Client: The target is a DUF3144 domain-containing protein from Alphaproteobacteria: MPDDIDNLNRKSRRAAAKTEGALDTMAFLKLADKFIDVANRENRNIKASDVHMAFLFAAARYNAHVAKNVLDVDNHEVFVKEMAEQYKEMLRQHLGDESLEPKQEKPAAKPSKPEDFLAD

The starting minibinder is: NNQQNLIILIQLFFLFMTIVAFRSAVSKAKGNPAKAAQARSLLKQARRMLAEIPDTPYSRRRKEKFARQIDRLERKLKAL

Co-folded model of the target and the binder:
Amino acid sequence: MPDDIDNLNRKSRRAAAKTEGALDTMAFLKLADKFIDVANRENRNIKASDVHMAFLFAAARYNAHVAKNVLDVDNHEVFVKEMAEQYKEMLRQHLGDESLEPKQEKPAAKPSKPEDFLAD
Amino acid sequence: NNQQNLIILIQLFFLFMTIVAFRSAVSKAKGNPAKAAQARSLLKQARRMLAEIPDTPYSRRRKEKFARQIDRLERKLKAL
């Protein structure tokens, strides 16, 4: 039975690490980027505003699943209010991120300027 | 610093989710030793996470709000 004790300790540490936010910031951002990559791929054929609404709908559905089936939240309205506050803070932070600012020539798939392609 | 604030925001979100889990475990702990043990573990985790978040003008109000929620839940847990 020696492996049982080691398994319990390893399982306890992994559970605690996951519960304590064991996804470090970089791993969290990489996961978020995976979802954004899917949205960008869909945007090739579906306008961004529709993709954005589908993304928000899916997040709400998954958050409800987590509240009901993973966390077994007793007061759903408290959870709704608190999650809404967290979302507001995330959205405000990202709207202040200058790397998301639109560029005048954002769909400049070509290099910098048309002149750069001309054989001078 | 926008980059520091983004990191703090993520840490605050992880703490929030830990508090939600802690609240759920406390609400089910009466007469349930497994849930009471889980609640005690989540309390320790939440306090550690709160301490690790930098105390800045950006984070201060939200850290204080979460600290009060943790204190309230700890009192409920000890009263069981």
């Amino acid at each position: 039975m020696p492996d049982d004790i080691d398994n319990l300790n390893r399982k306890s540490r992994r559970a605690a690490a996951k519960t304590e936010g064991a996804l470090d910031t970089m791993a969290f951002l990489k996961l978020a980027d995976k979802f954004i990559d899917v949205a960008n791929r869909e945007n090739r054929n579906i306008k961004a505003s529709d993709v954005h609404m589908a993304f928000l709908f899916a997040a709400a559905r998954y958050n409800a699943h987590v509240a009901k089936n993973v966390l077994d939240v007793d007061n759903h309205e408290v959870f709704v209010k608190e999650m809404a506050e967290q979302y507001k803070e995330m959205l405000r932070q990202h709207l202040g991120d200058e790397s998301l600012e639109p560029k005048q020539e954002k769909p400049a798939a070509k290099p910098s300027k048309p002149e750069d392609f001309l054989a001078d | 610093n926008n980059q520091q604030n983004l990191i703090i925001l993520i840490q605050l979100f992880f703490l929030f989710m830990t508090i939600v889990a802690f609240r759920s475990a406390v609400s089910k702990a009466k007469g349930n030793p497994a849930k009471a043990a889980q609640a005690r573990s989540l309390l320790k985790q939440a306090r550690r996470m709160l301490a690790e978040i930098p105390d800045t003008p950006y984070s201060r109000r939200r850290k204080e709000k979460f600290a009060r929620q943790i204190d309230r839940l700890e009192r409920k847990l000890k009263a069981l």

Consultant: All structures and effects here come from computation, and none from experiment.

Client: Binder I10 rests against target T25, F28 and L29, and Y58 hydrogen-bonds to target Q93. Would I10L/Y58T be predicted to bind more weakly or strongly than the starting design, our reference?

Consultant: Much more weakly, most likely. L10 keeps the same neighbors, but T58 loses contact, and binder R62 loses its salt bridge to target E89. Threonine is probably too short, though leucine's shape may also matter.

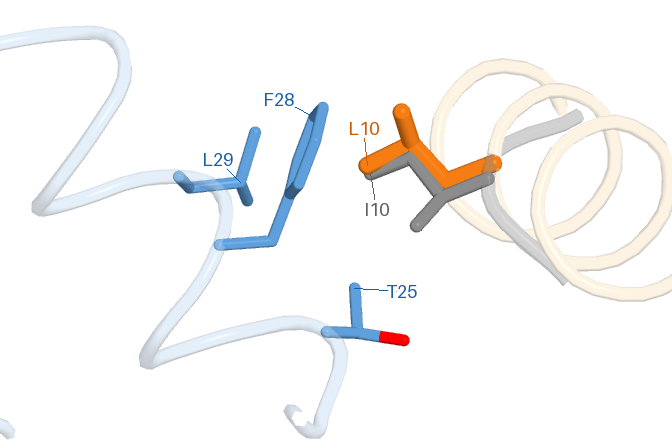
I10L beside target T25, F28 and L29, with old side chains gray, new ones orange and target residues blue. Here and below, any dashes link polar atoms that lie close in one sampled model; the discussion ignores those that don't recur across predictions.

Client: Binder L12 and M17 graze the target, F14 meets its F28, and R23 pairs with its E82. Is L12I/F14Y/M17K/R23Y predicted to bind more strongly?

Consultant: No, it appears far weaker. The binder shifts, and Y23 lies against target D74, giving up the salt bridge. Placing charged K17 near target L71 may also cost.

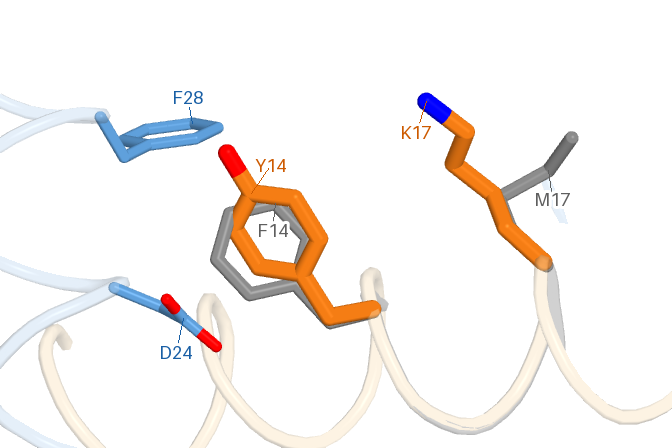
F14Y/M17K near target D24 and F28, with the old binder overlaid on the new pose.

Client: Binder I7 touches target T25, and F14 touches target F28. Does I7H/F14I strengthen or weaken the modelled complex?

Consultant: Neither, by prediction. H7 still meets T25, while I14 makes no lasting contact, so the ring at 14 seems dispensable here.

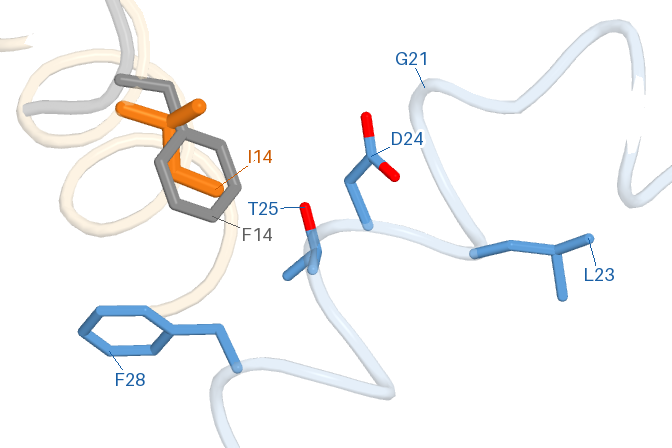
F14I near target L23, D24 and F28.

Client: Binder F16 lies against target E82, M83 and Q86, and F66 brushes Q86. Does predicted binding get worse or better with F16Y/F66Y?

Consultant: Much worse, most likely. Y66 hydrogen-bonds to Q86, but Y16 trades M83 for target F79, and binder R23 and S27 lose their links to target E82 and D74. The added hydroxyls may disturb the fit.

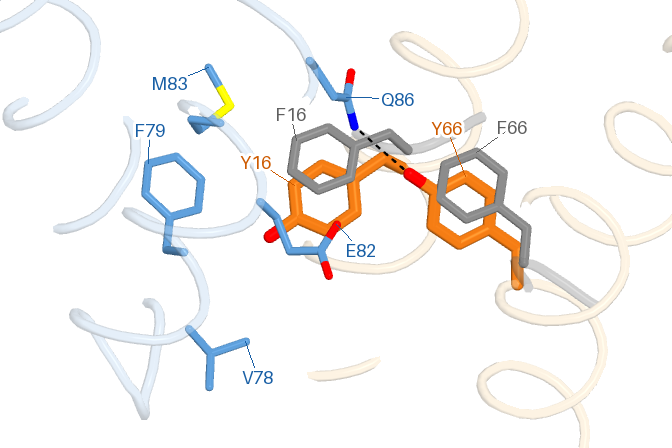
F16Y/F66Y near target F79, E82, M83 and Q86.

Client: Binder I10 spans target T25, F28 and L29, while L12 skims target Q86. Is I10V/L12R expected to enhance or reduce affinity?

Consultant: It is expected to reduce it. R12 gains a salt bridge to target E89, but the smaller V10 misses L29, and that lost hydrophobic contact may outweigh the gain.

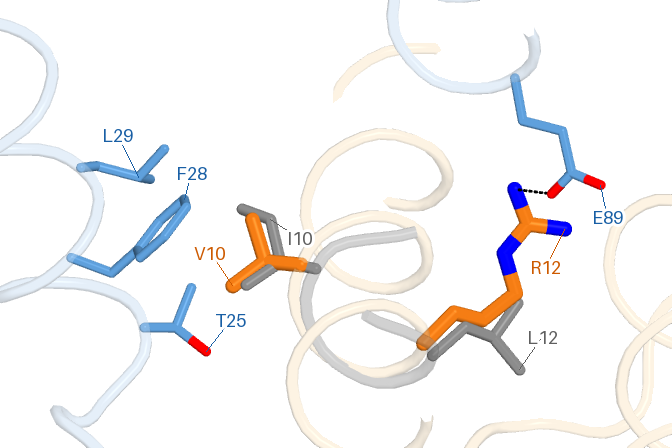
I10V/L12R with target T25, F28, L29 and E89.

Client: Binder I10 and F14 share target F28, R23 pairs with target E82, and K28 with target D72 and D74. Would I10P/F14Y/R23Y/K28L be expected to bind more weakly or strongly?

Consultant: Far more weakly, most likely, and no reliable binding arrangement emerges. Proline may distort the first helix, and neither tyrosine nor leucine can form salt bridges.

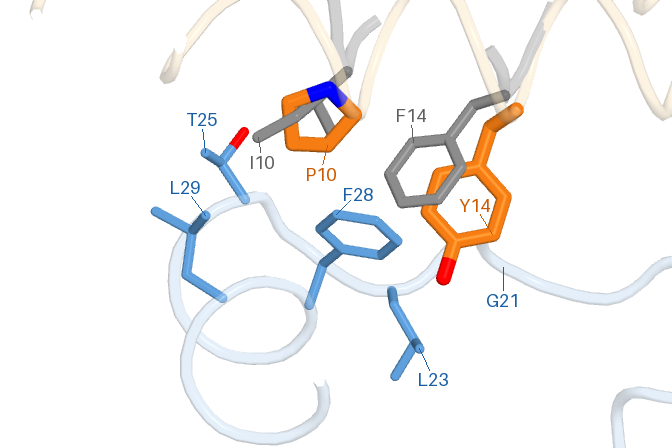
I10P/F14Y near target T25, F28 and L29.

Client: Binder F13 contacts target M83 and Q86, and Q45 grazes target E20. R23 and R62 pair with target E82 and E89. Is F13W/R23S/Q45R/R62A predicted to bind more strongly?

Consultant: No, it appears much weaker. W13 adds target M90 and R45 stays marginal, but S23 and A62 lose contact. Removing those arginines from an acidic surface plausibly hurts.

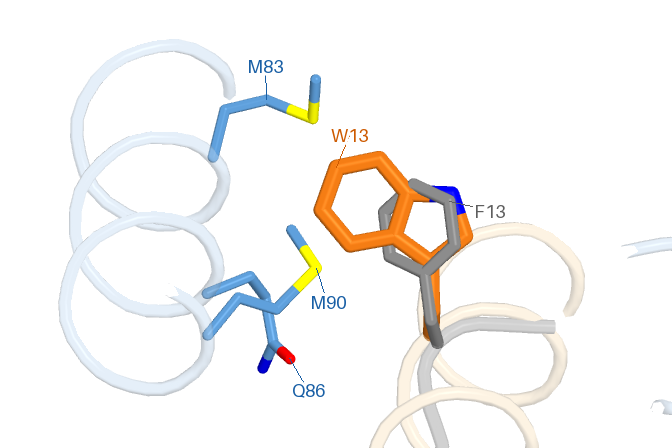
F13W against target M83, Q86 and M90.

Client: Binder I10 covers the target's F28 patch, R23 and K28 hold its acids, and L42 has no stable contact. Does I10S/R23K/K28E/L42I strengthen or weaken the predicted complex?

Consultant: It greatly weakens the modelled complex, leaving no trustworthy pose. Serine offers little hydrophobic surface, and binder E28 would probably repel target D72 and D74.

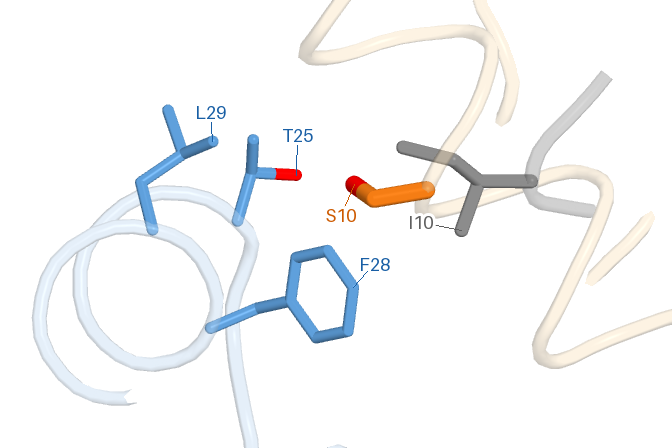
I10S near target T25, F28 and L29.

Client: Binder F16 sits on target E82, M83 and Q86, with F66 just reaching Q86. Does computed binding get worse or better with F16S/F66T?

Consultant: Much worse, most likely. S16 only skims Q86, T66 loses contact, and binder Y58 and R62 let go of target Q93 and E89. These small polar residues probably leave a gap.

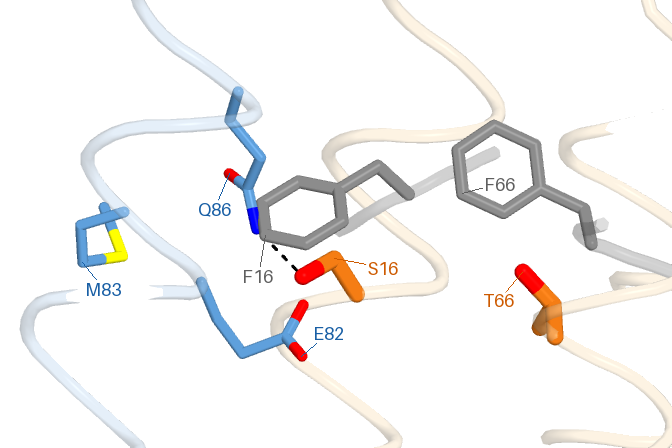
F16S/F66T near target E82, M83 and Q86.

Client: Binder L6 grazes target Q93 and H94, F16 meets target E82, M83 and Q86, V20 meets target L71 and F79, and R47 has no steady partner. Is L6R/F16L/V20I/R47A expected to enhance or reduce affinity?

Consultant: It is expected to enhance it, so this becomes the reference. R6 lies along Q93 and forms a salt bridge with target D97. L16 retains E82 and M83, and I20 retains F79. Binder M17 settles onto M83, while R62 swaps target E89 for Q86. The new charge pair and repacking may both help, but neither is tested alone.

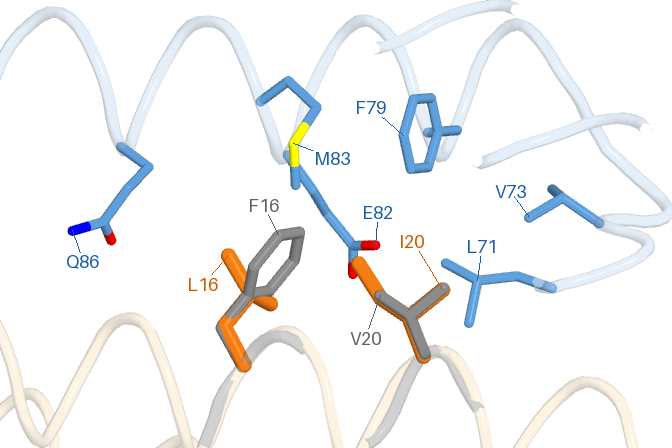
V20I/F16L near target L71, F79, E82 and M83.

Client: Binder I20 contacts target F79, and K28 pairs with target D72 and D74. A21 and Q69 brush target L71 and E82. Would I20V/A21M/K28N/Q69K be predicted to bind more weakly or strongly than the new reference?

Consultant: More weakly, most likely. V20 and M21 both meet L71 and K69 pairs with E82, but N28 only grazes D72. Losing the salt bridges at 28 probably outweighs those gains.

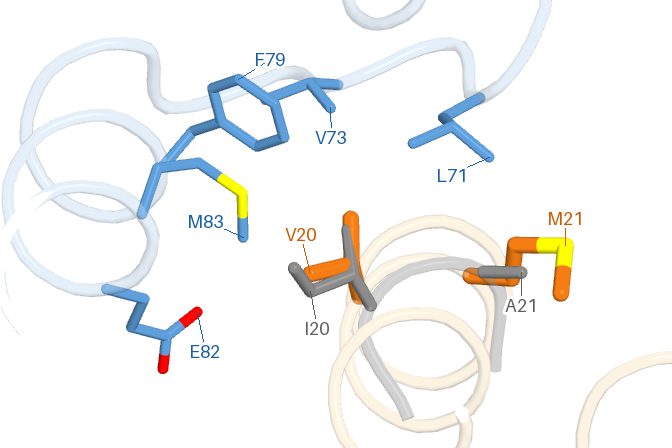
I20V/A21M beside target L71, V73 and F79.

Client: Binder F13 touches target M83, Q86 and M90, and F14 touches target L23, D24 and F28. I20 meets target F79, and K28 the aspartates. Is F13M/F14L/I20Y/K28Y predicted to bind more strongly?

Consultant: No, it appears far weaker. M13 trades M83 for F28, L14 keeps only F28, and Y28 holds D72 without a charge. Bulky Y20 touches more of the target and hydrogen-bonds to its E82, possibly displacing binder R23, whose salt bridge disappears.

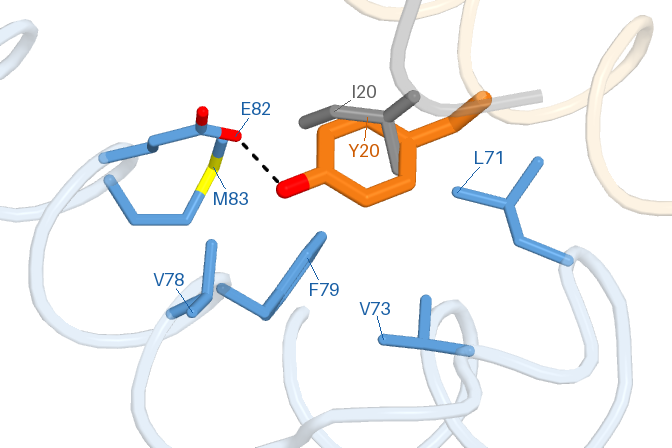
I20Y among target L71, V73, F79 and E82.

Client: Binder R6 pairs with target D97, L16 and I20 cover target E82, M83 and F79, and R72 has no lasting contact. Does R6L/L16F/I20V/R72E strengthen or weaken the modelled complex?

Consultant: It weakens it, by prediction. The binder shifts, and although F16 and V20 regain target Q86 and L71, L6 cannot pair with D97. This suggests the reverted positions contributed to the earlier gain, though the edit at 72 clouds the comparison.

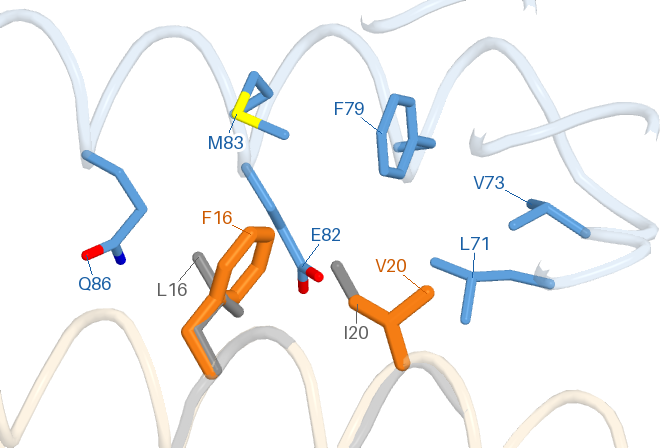
L16F/I20V near target L71, F79 and M83, with the old binder overlaid on the new pose.

Client: Binder N5 makes a backbone hydrogen bond with target Q93, and K28 pairs with target D72 and D74. Does predicted binding get worse or better with N5F/K28H?

Consultant: Worse, most likely. F5 merely brushes Q93. H28 hydrogen-bonds to both aspartates, but histidine is mostly neutral and probably cannot replace lysine's charge.

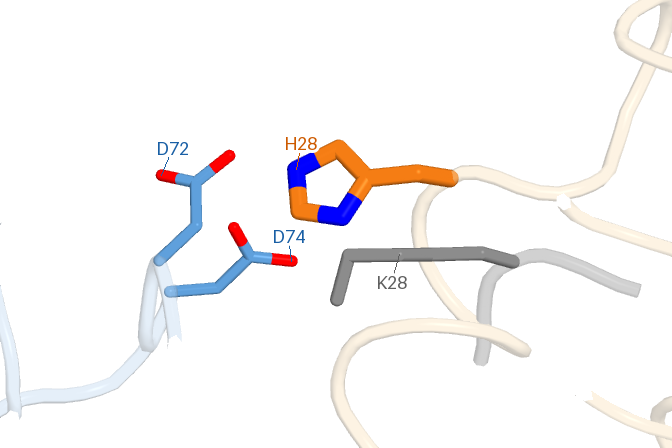
K28H beside target D72 and D74.

Client: Binder I10 sits against target T25, F28 and L29, and R62 hydrogen-bonds to target Q86. Is I10F/R62K expected to enhance or reduce affinity?

Consultant: It is expected to reduce it. F10 keeps only L29, suggesting a ring fits poorly, and K62 loses the hydrogen bond and just grazes target E89.

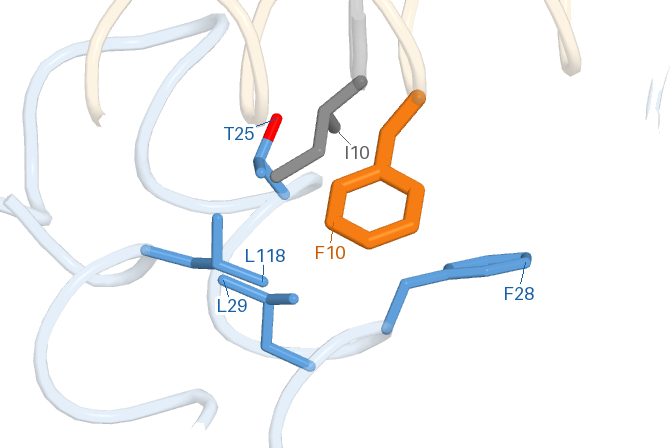
I10F near target T25, F28 and L29.

Client: Binder R6 meets target Q93 and D97, and F14 meets target L23, D24 and F28. Would R6K/F14M be expected to bind more weakly or strongly?

Consultant: More strongly, most likely, making this the reference. K6 keeps the salt bridge and also nestles against D97, while M14 keeps the same neighbors. Flexible methionine may fit better, but the contacts change too little to explain the gain.

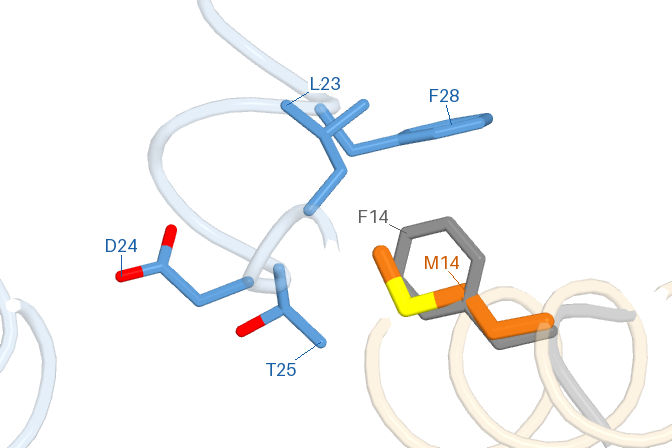
F14M against target L23, D24 and F28.

Client: Binder F13 now contacts target F28, Q86 and M90, and M14 contacts target L23, D24 and F28. Is F13Y/M14L predicted to bind more strongly?

Consultant: No, it appears much weaker. Y13 trades M90 for target M83, and L14 hardly reaches F28. A hydroxyl may be unwelcome among these hydrophobic residues, and leucine may lack methionine's reach.

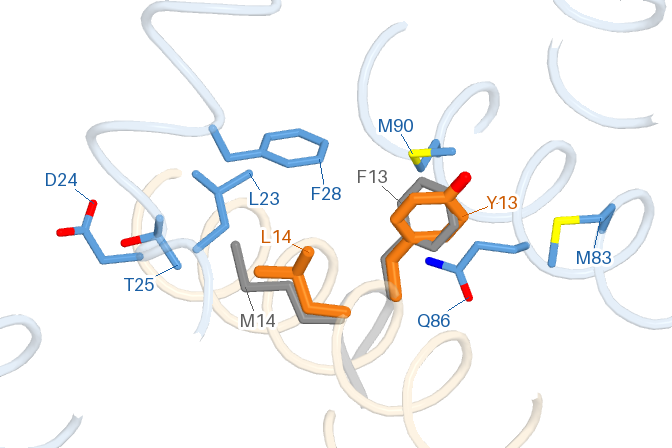
F13Y/M14L near target L23, F28, M83 and M90.

Client: Which design comes out best overall?

Consultant: The one carrying L6K/F14M/F16L/V20I/R47A. It is predicted to bind more strongly than the start, with a confidently modelled interface: NNQQNKIILIQLFMLLMTIIAFRSAVSKAKGNPAKAAQARSLLKQAARMLAEIPDTPYSRRRKEKFARQIDRLERKLKAL

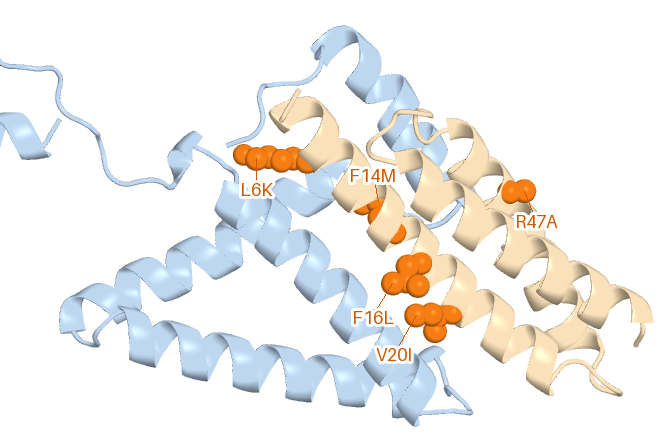
The final complex, with the target pale blue, the binder pale orange and changed side chains as orange spheres.

Client: What does this target want from a binder?

Consultant: The predictions favor a first helix with a hydrophobic middle and positive charges at both ends. Binder I10, F13 and M14 gather around target F28, with L9 and F13 on target M90. L16 and M17 cover target M83, and I20 covers target F79.

Around that core, they favor binder K6 or R6 facing target D97, R23 facing target E82, and K28 facing target D72 and D74. Binder S24, S27, Y58 and R62 supply hydrogen bonds.

They disfavor replacing binder I10, F13, R23 or K28, and putting serine or tyrosine at 16. Every such design fares worse, although each carries several edits, so individual blame is uncertain. New contacts elsewhere do not appear to repay the loss of this core or its flanking charges.